Editing a nanobody against a bacterial zeta toxin family protein

The target is a bacterial protein of the zeta toxin family, possibly a single domain of it, and the binder is a nanobody. Every structure and binding outcome here comes from computation, and none has been measured.

The target sequence: MRTHHKKLIEIVAGPNGSGKTTFARIYFKFRNGASRFINADTIAAGLSGGNEAQAAFHAGRVMLKAIEDALKNDESFAFESTLSGKTWWPILNRAIKQGYSIKIYFVYLNKPTLNLQRIRQRVKEGGHSIPKATVLRRYPRTFENFWRAYRPLCTDWFIFDNSGKKPQQVQSFLAFECLSEEDKIAFEKSFLKSKK

The starting nanobody: QVQLQESGGGLVQAGGSLRLSCAASGSISSINSMDWDRQAPGKQRELVATIWSDGTTKYADSVKGRFTISRDNAKNTVYLQMNSLKPEDTAVYYCNAFLILDDFNFDIYWGQGTQVTVSS

Computed backbone of the complex, before any changes:
Amino acid sequence: MRTHHKKLIEIVAGPNGSGKTTFARIYFKFRNGASRFINADTIAAGLSGGNEAQAAFHAGRVMLKAIEDALKNDESFAFESTLSGKTWWPILNRAIKQGYSIKIYFVYLNKPTLNLQRIRQRVKEGGHSIPKATVLRRYPRTFENFWRAYRPLCTDWFIFDNSGKKPQQVQSFLAFECLSEEDKIAFEKSFLKSKK
Amino acid sequence: QVQLQESGGGLVQAGGSLRLSCAASGSISSINSMDWDRQAPGKQRELVATIWSDGTTKYADSVKGRFTISRDNAKNTVYLQMNSLKPEDTAVYYCNAFLILDDFNFDIYWGQGTQVTVSS
């Protein structure tokens, strides 16, 4: 029987300042045959001159082009996104119709004040500034969007609490499927409520 | 949620002019930039013109001097004035809106497109 190759999209998701980039770098570093990682921040860092808004626009266009090219060529790839908006939902649905599987690694900090603290440190180290109000508003939205909009598209998913020294897996598709219906409801309430 | 509605497409003779409109509605307060893309049959979609929230504009080389992008903030509408039209400008024109999210994460909202046909 021939080996069946599945096309795969991997997404490292989670609120601003949750450590998505570091998680992605570590997680994919040691995997043989890992998908190509498409990173808008890396693209933006390679752009010189211009203002921040124009750099963000250009990086976004380059990232979208790279993803569209990968889809056109039936290539597996990975990227990171907060998933706090709905941009990716139609793209992922189209990819599923083309035969792609979707895997999401959701990475969060258990308090949004930790996110703000990490963002401030990143800015001092030369990273991009994000308004505090935006971070706080999008924190619960990111959880809601992942759980209700993006998770149902996945063939596999994992949730990591990155509040401590290393990421701790707190749930996965397989573990969640094994729960009783009562325990599934309890997890959902806890996951969404604790982010208020 | 941002919805975009294009209008103003149609048939025009070469050398003529046409003005496209793109009305934005919904949660529009965070729109960073709006742009027009176009796609001719059998070709890849290409960026035509962009206008940023600070009023800065940029154009594809193929349309410089002929097309002008502008914005009416009171109406939340972006326009593309197309002058000196050529048969090569025939395409479906799409309006897009970019919203700033974070760390170069963004949302993009797409219009449904409007047909522009330039006859020789």
């Amino acid at each position: 029987m021939r080996t069946h190759h599945k096309k795969l999209i991997e997404i490292v998701a989670g609120p601003n300042g949750s450590g998505k980039t570091t998680f992605a770098r570590i997680y994919f570093k040691f995997r043989n045959g890992a998908s190509r990682f498409i990173n808008a921040d890396t693209i933006a860092a390679g752009l010189s001159g211009g203002n921040e808004a124009q750099a963000a626009f250009h990086a976004g266009r380059v990232m979208l082009k790279a993803i569209e090219d990968a889809l056109k060529n039936d290539e597996s790839f990975a990227f990171e996104s907060t998933l706090s908006g709905k941009t990716w939902w139609p793209i992922l649905n189209r990819a599923i119709k083309q035969g792609y599987s979707i895997k999401i690694y959701f990475v969060y900090l258990n308090k949004p004040t930790l996110n703000l603290q990490r963002i401030r440190q990143r800015v001092k180290e030369g990273g991009h500034s994000i308004p505090k109000a935006t971070v706080l508003r999008r924190y619960p939205r990111t959880f809601e969007n992942f759980w209700r909009a993006y998770r149902p598209l996945c063939t596999d998913w994992f949730i990591f609490d990155n509040s401590g020294k290393k990421p701790q897996q707190v749930q996965s598709f397989l573990a969640f499927e094994c729960l009783s219906e009562e325990d599934k409801i309890a997890f959902e309430k806890s996951f969404l409520k604790s982010k208020k | 949620q941002v919805q975009l509605q294009e209008s103003g497409g149609g048939l025009v003779q070469a050398g003529g002019s046409l003005r496209l409109s793109c009305a934005a509605s919904g949660s529009i307060s965070s729109i960073n930039s709006m742009d027009w893309d176009r796609q001719a049959p059998g070709k890849q979609r290409e960026l035509v013109a962009t206008i940023w929230s600070d009023g800065t504009t940029k154009y594809a080389d193929s349309v410089k001097g002929r097309f002008t992008i502008s914005r009416d903030n009171a109406k939340n509408t972006v326009y593309l004035q197309m002058n000196s039209l050529k048969p090569e400008d025939t395409a479906v024109y799409y309006c897009n809106a970019f919203l700033i999210l974070d760390d170069f994460n963004f949302d993009i909202y797409w219009g449904q497109g409007t047909q522009v046909t330039v006859s020789s």

Numbering runs sequentially along each chain, without an antibody numbering scheme. The target's site includes a helical face carrying F57, R61 and L64, a stretch from S81 to T87, and polar residues such as N16, D41, R122 and R138. The nanobody's CDR1, CDR2 and framework meet the helical face, while CDR3 spans the site. Each mutant is compared with the baseline, the best design so far.

Problem: Does N105→Y make the binder less effective in the model?

Solution: Yes, much less. In CDR3, N105 packs against the target's S81 and T82, hydrogen bonding to S81 and the T82 backbone. The mutant has no reliable pose. The larger ring may be hard to accommodate in this version of the binder.

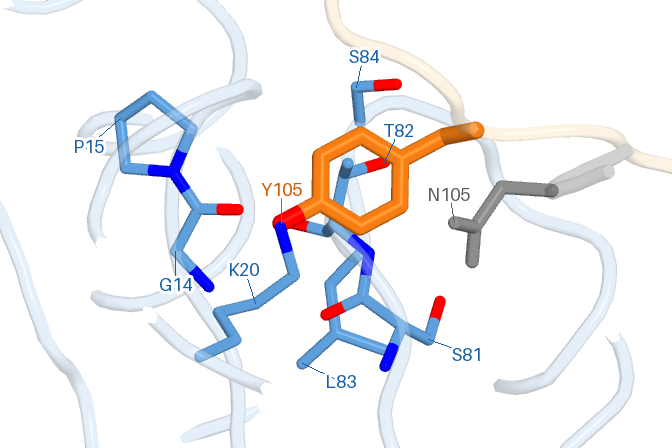
N105→Y overlaid on the baseline pose near target K20, S81 and T82, with the old side chain gray, the new one orange and target residues blue. Here and below, any dashes link polar atoms that lie close in one sampled model; a bond that most other predictions lack is treated as absent in the text.

Problem: What's the likely effect of D107→L?

Solution: Likely a large loss in binding. This CDR3 aspartate rests on target G85 and T87 and hydrogen bonds to T87, backbone included. Leucine's side chain cannot form such bonds, which may be why the model cannot place the mutant with confidence.

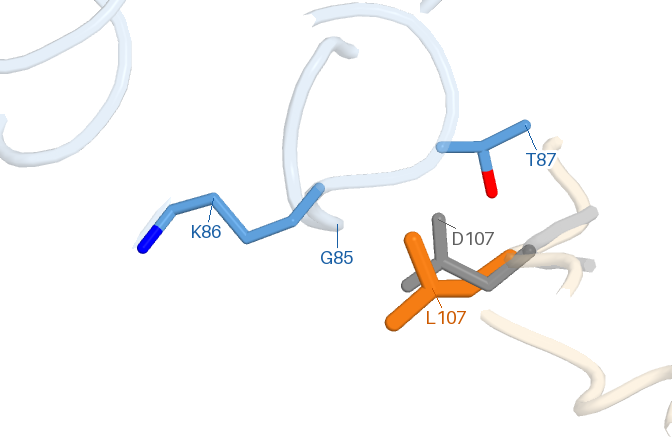
D107→L overlaid on the baseline pose beside target G85, K86 and T87.

Problem: Do N32→D, N96→D and D102→E together weaken or strengthen predicted binding?

Solution: They weaken it. The binder's N32 (CDR1) and N96 (CDR3) only graze target A53 and R61, respectively, while D102 (CDR3) hydrogen bonds to N16. Added negative charge or the longer glutamate could be responsible, but the pose is uncertain and the edits cannot be separated.

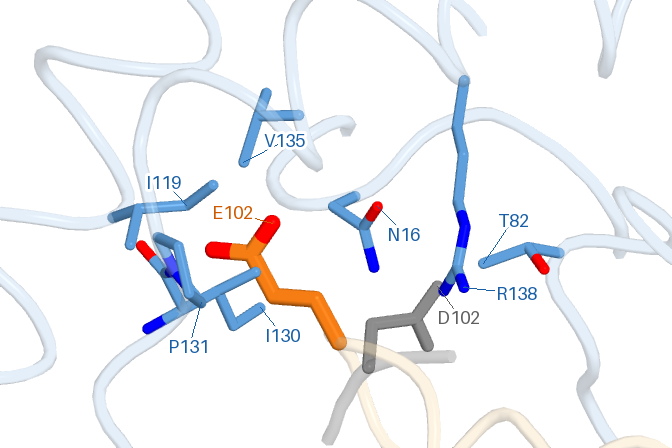
D102→E overlaid on the baseline pose near target N16, I130 and R138.

Problem: Is T56→I a good idea or a bad idea?

Solution: A bad idea; predicted binding drops sharply, with no dependable pose. T56, in CDR2, only brushes the target's Q54, so its contacts don't explain the loss.

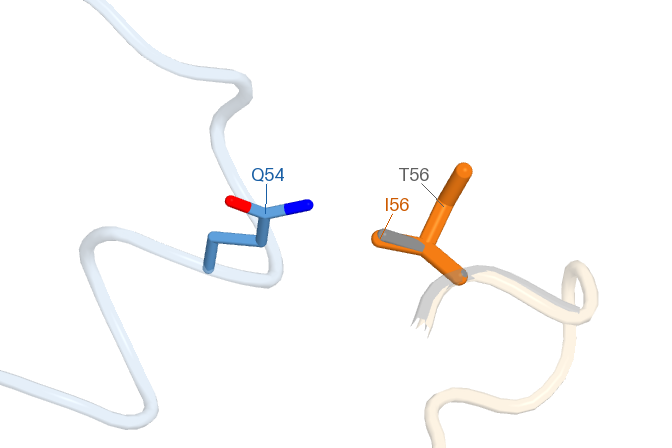
T56→I overlaid on the baseline pose near target Q54.

Problem: Could F104→G with D107→Q boost predicted affinity?

Solution: No, it likely reduces it greatly, and the pose becomes uncertain. Glycine removes the CDR3 ring lying against target D41 and makes the loop more flexible. Glutamine removes the charge beside T87. Either could hurt.

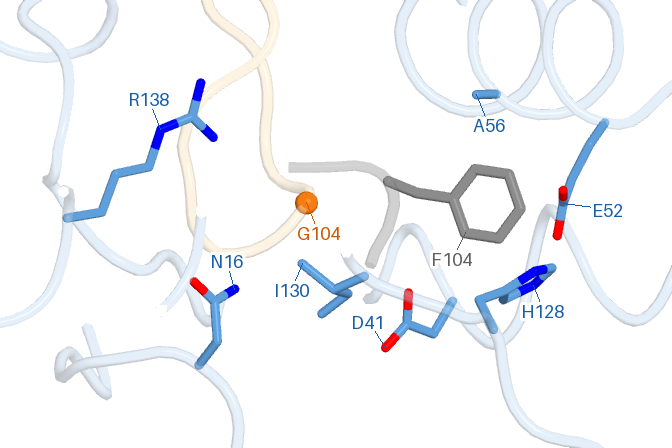
F104→G overlaid on the baseline pose near target D41 and A56.

Problem: How does D107→E rate as a change to binding?

Solution: Beneficial, most likely. Glutamate keeps aspartate's contacts with target G85 and T87 and adds hydrogen bonds to the backbone of G85 and K86. The extra carbon seems to bring the carboxylate within reach of more backbone NH groups, its natural partners. This mutant becomes the baseline.

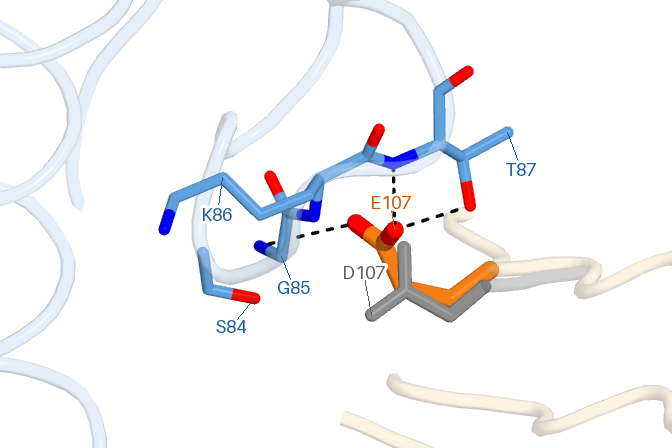
D107→E beside target S84, G85, K86 and T87.

Problem: With E107 in place, does N105→Y make the binder less effective in the model?

Solution: Yes, less effective. Tyrosine hydrogen bonds to target K20 and packs against K20, E80, S81 and T82. But asparagine's bond to the T82 backbone goes, and the binder's F98 loses contact with target R61. Here the gains apparently fail to cover the losses.

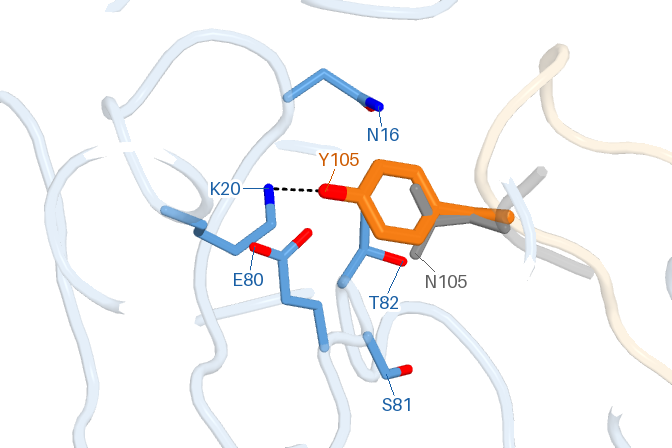
N105→Y among target K20, E80, S81 and T82.

Problem: What's the likely effect of L101→R?

Solution: Likely a steep loss in binding, with no settled pose. L101, in CDR3, packs against target R138 and hydrogen bonds to it through its own backbone. An arginine here would put like charges side by side, plausibly causing repulsion.

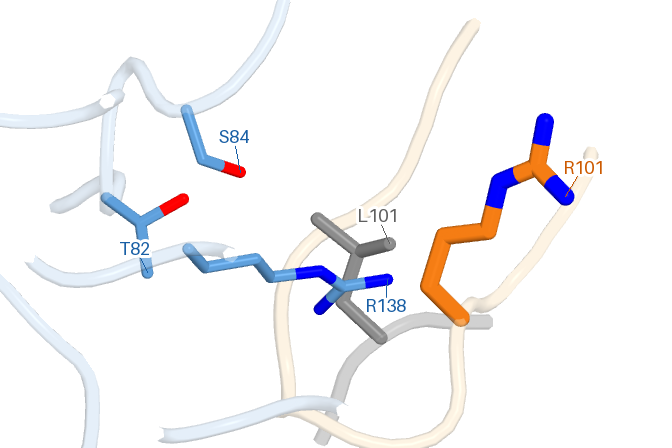
L101→R overlaid on the baseline pose near target T82, S84 and R138.

Problem: Does N32→S weaken or strengthen predicted binding?

Solution: It does neither. Both small polar residues just skim target A53. Elsewhere, the binder's K58 gains a hydrogen bond to Q54 while its F98 slips off R61, perhaps an even trade. The baseline keeps N32.

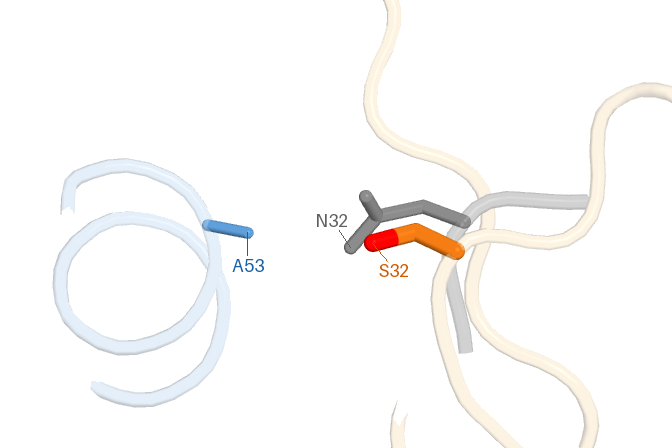
N32→S next to target A53.

Problem: Is E107→Q with I108→T a good idea or a bad idea?

Solution: A bad idea; modelled binding falls steeply and the pose is unreliable. Glutamine keeps glutamate's length but lacks the charge that probably strengthens its bonds to target G85 through T87. Threonine offers target L64 less hydrophobic surface than I108 does. Neither edit can be blamed alone.

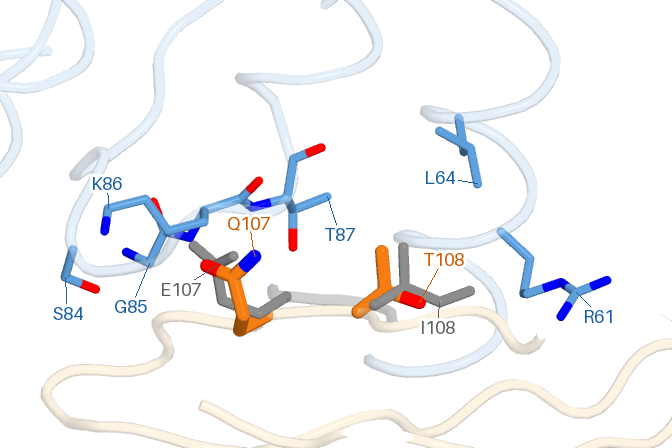
E107→Q and I108→T overlaid on the baseline pose near target L64 and G85 through T87.

Problem: Could W52→N with N96→Q boost predicted affinity?

Solution: No, it likely cuts it severely, leaving no trustworthy pose. W52, in CDR2, covers target Q54 and F57, and asparagine is too small to replace that broad ring. N96 scarcely reaches target R61, so tryptophan's loss is the likelier cause, though it isn't tested alone.

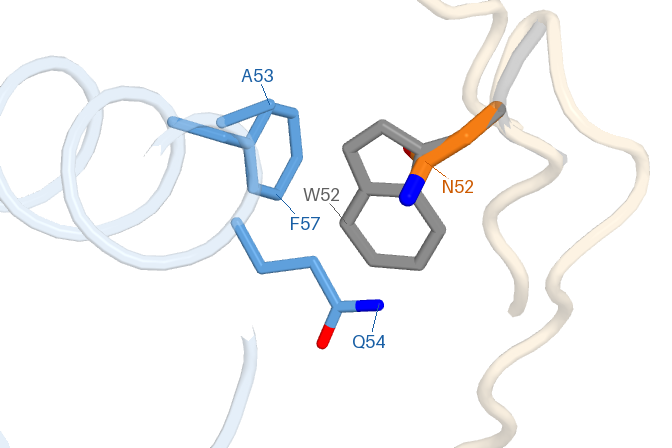
W52→N overlaid on the baseline pose near target A53, Q54 and F57.

Problem: How does the combination of W52→R, F104→I and I108→L rate for binding?

Solution: Very harmful, most likely, and the pose is in doubt. The binder gives up one ring against target Q54 and F57 and another against A40, D41, A44 and A56, while reshaping its contact with L64. Poorer packing at any of these could contribute.

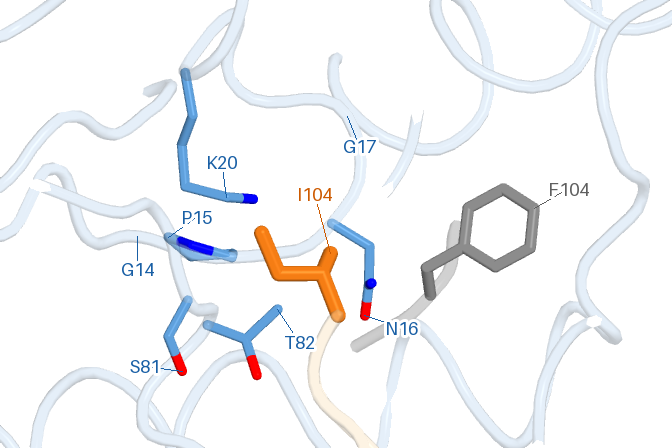
F104→I overlaid on the baseline pose near target N16, K20 and T82.

Problem: Does D35→N make the binder less effective in the model?

Solution: No, more effective. This CDR1 position still packs on target F57 but gives up its salt bridge to R61, and the binder's I108 gains contact with T87. The framework's D37 already pairs with R61, so a neutral amide may be cheaper to bury than a second carboxylate. N35 joins the baseline.

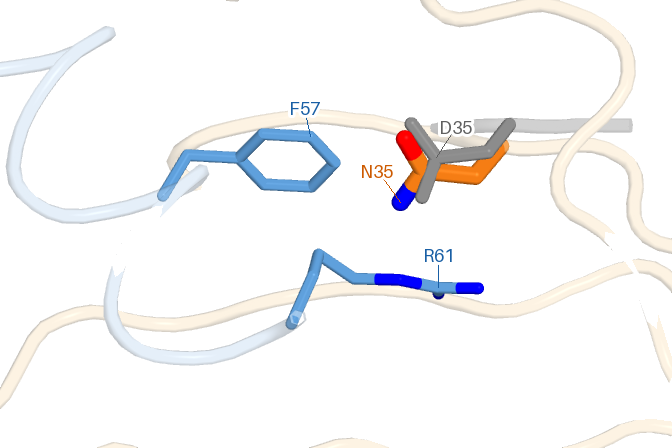
D35→N beside target F57 and R61.

Problem: What's the likely effect of N96→Y, D103→N and N105→K together?

Solution: Likely a large loss in binding, with no clear pose. These CDR3 edits add bulk near target R61, remove an acid lying against H128, and replace the asparagine bonded to the T82 backbone. The shift toward positive charge may suit this arginine-bearing site poorly.

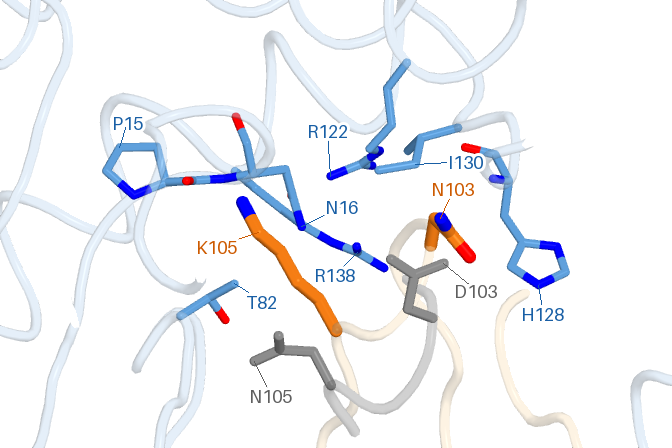
N105→K and D103→N overlaid on the baseline pose near target T82, R122 and H128.

Problem: Do F98→L, D103→N and I108→T together weaken or strengthen predicted binding?

Solution: They weaken it greatly, and the mutant cannot be placed reliably. CDR3 loses a ring against target F57 and G60, the acid by H128, and some hydrophobic bulk against T87. The damage may come from any or all of them.

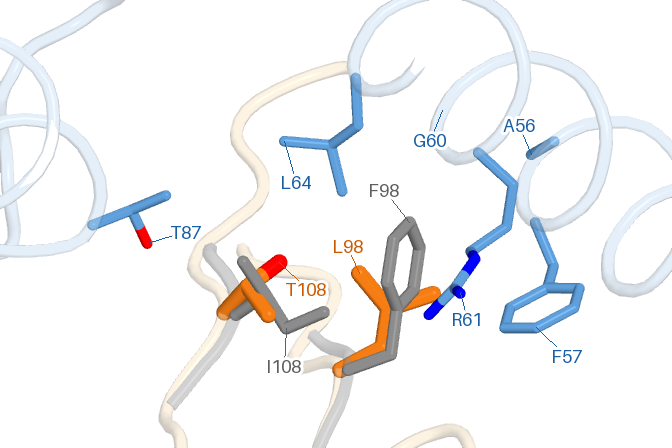
F98→L and I108→T overlaid on the baseline pose near target F57, G60, L64 and T87.

Problem: Is T50→S with N105→Y a good idea or a bad idea?

Solution: A good idea; predicted affinity rises. The smaller S50, in CDR2, eases off target F57. Y105 trades the T82 backbone bond for hydrogen bonds to both K20 and E80, packing against them as well as S81 and T82. The binder's Q1 and W52 gain contact with K86 and A53, respectively, while F98 leaves G60 and I108 stops packing on T87.

Tyrosine alone fared worse in earlier baselines, so S50, N35 or both may let it settle differently. Both edits enter the baseline.

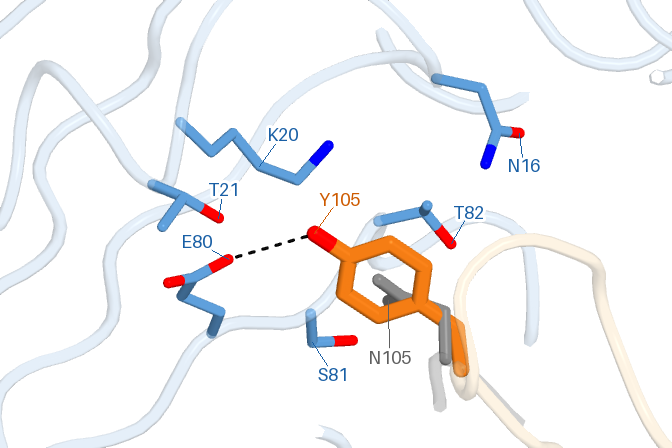
N105→Y among target K20, T21, E80, S81 and T82.

Problem: Could I100→V, D102→P and F104→H together boost predicted affinity?

Solution: Yes, they likely do. In CDR3, V100 keeps target A56 but leaves A53. P102 stays against I130, loses the salt bridge to R138, and may stiffen the loop. H104 exchanges phenylalanine's packing for a hydrogen bond to D41, a sensible match of polar ring and acid. Elsewhere, the framework's Q44 gains a bond to target K65, and L101 stops packing on R138. The edits share the credit and all join the baseline.

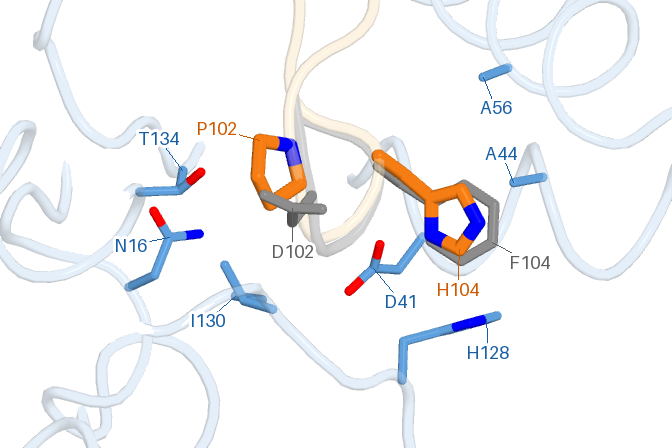
F104→H and D102→P near target D41, A56 and I130.

Problem: How does N35→I rate as a change to binding?

Solution: Very harmful, most likely, with no credible pose. Isoleucine might seem a good partner for target F57, but charged R61 is also close. Since both aspartate and asparagine are tolerated, this spot probably prefers a small polar side chain.

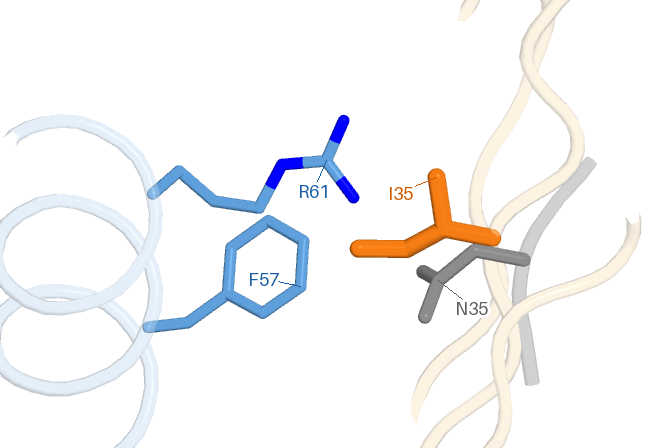
N35→I overlaid on the baseline pose beside target F57 and R61.

The best design carries D35→N, T50→S, I100→V, D102→P, F104→H, N105→Y and D107→E. It is predicted to bind far better than the start, with a confidently modelled interface.

Its sequence: QVQLQESGGGLVQAGGSLRLSCAASGSISSINSMNWDRQAPGKQRELVASIWSDGTTKYADSVKGRFTISRDNAKNTVYLQMNSLKPEDTAVYYCNAFLVLPDHYFEIYWGQGTQVTVSS

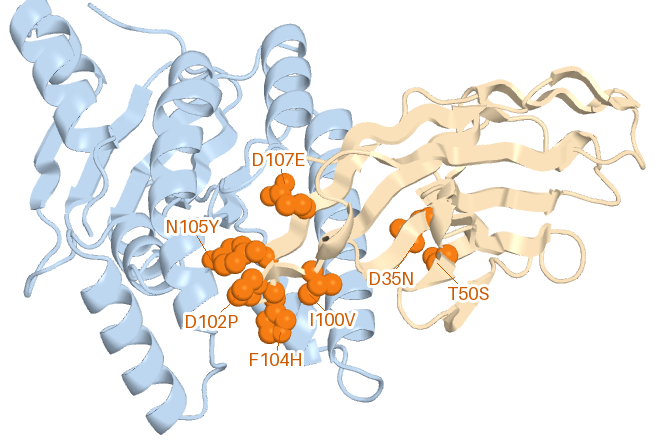
The final complex, with the target pale blue, the binder pale orange and side chains that differ from the start as orange spheres.

So what does this target want? On its helical face, the predictions favor aromatic and hydrophobic cover: the binder's L47, W52 and F98 on F57, and F106 and I108 on L64. Near target R61, they favor the D37 salt bridge with a small, neutral, polar residue at binder position 35.

Around the rest of the site, they favor well-placed polar groups from CDR3. Glutamate at 107 reaches the target's G85 to T87 backbone, D103 meets N16 and R122, and H104 meets D41. Tyrosine at 105 links K20 and E80, but is favored only in designs that also carry N35 and S50.

The predictions argue against leucine at binder position 107, arginine at 101 beside target R138, and isoleucine at 35 or 56. More tentatively, since these edits come only in combinations, they discourage replacing W52, F98, D103 or I108, putting glutamine at 107, or losing the ring at 104.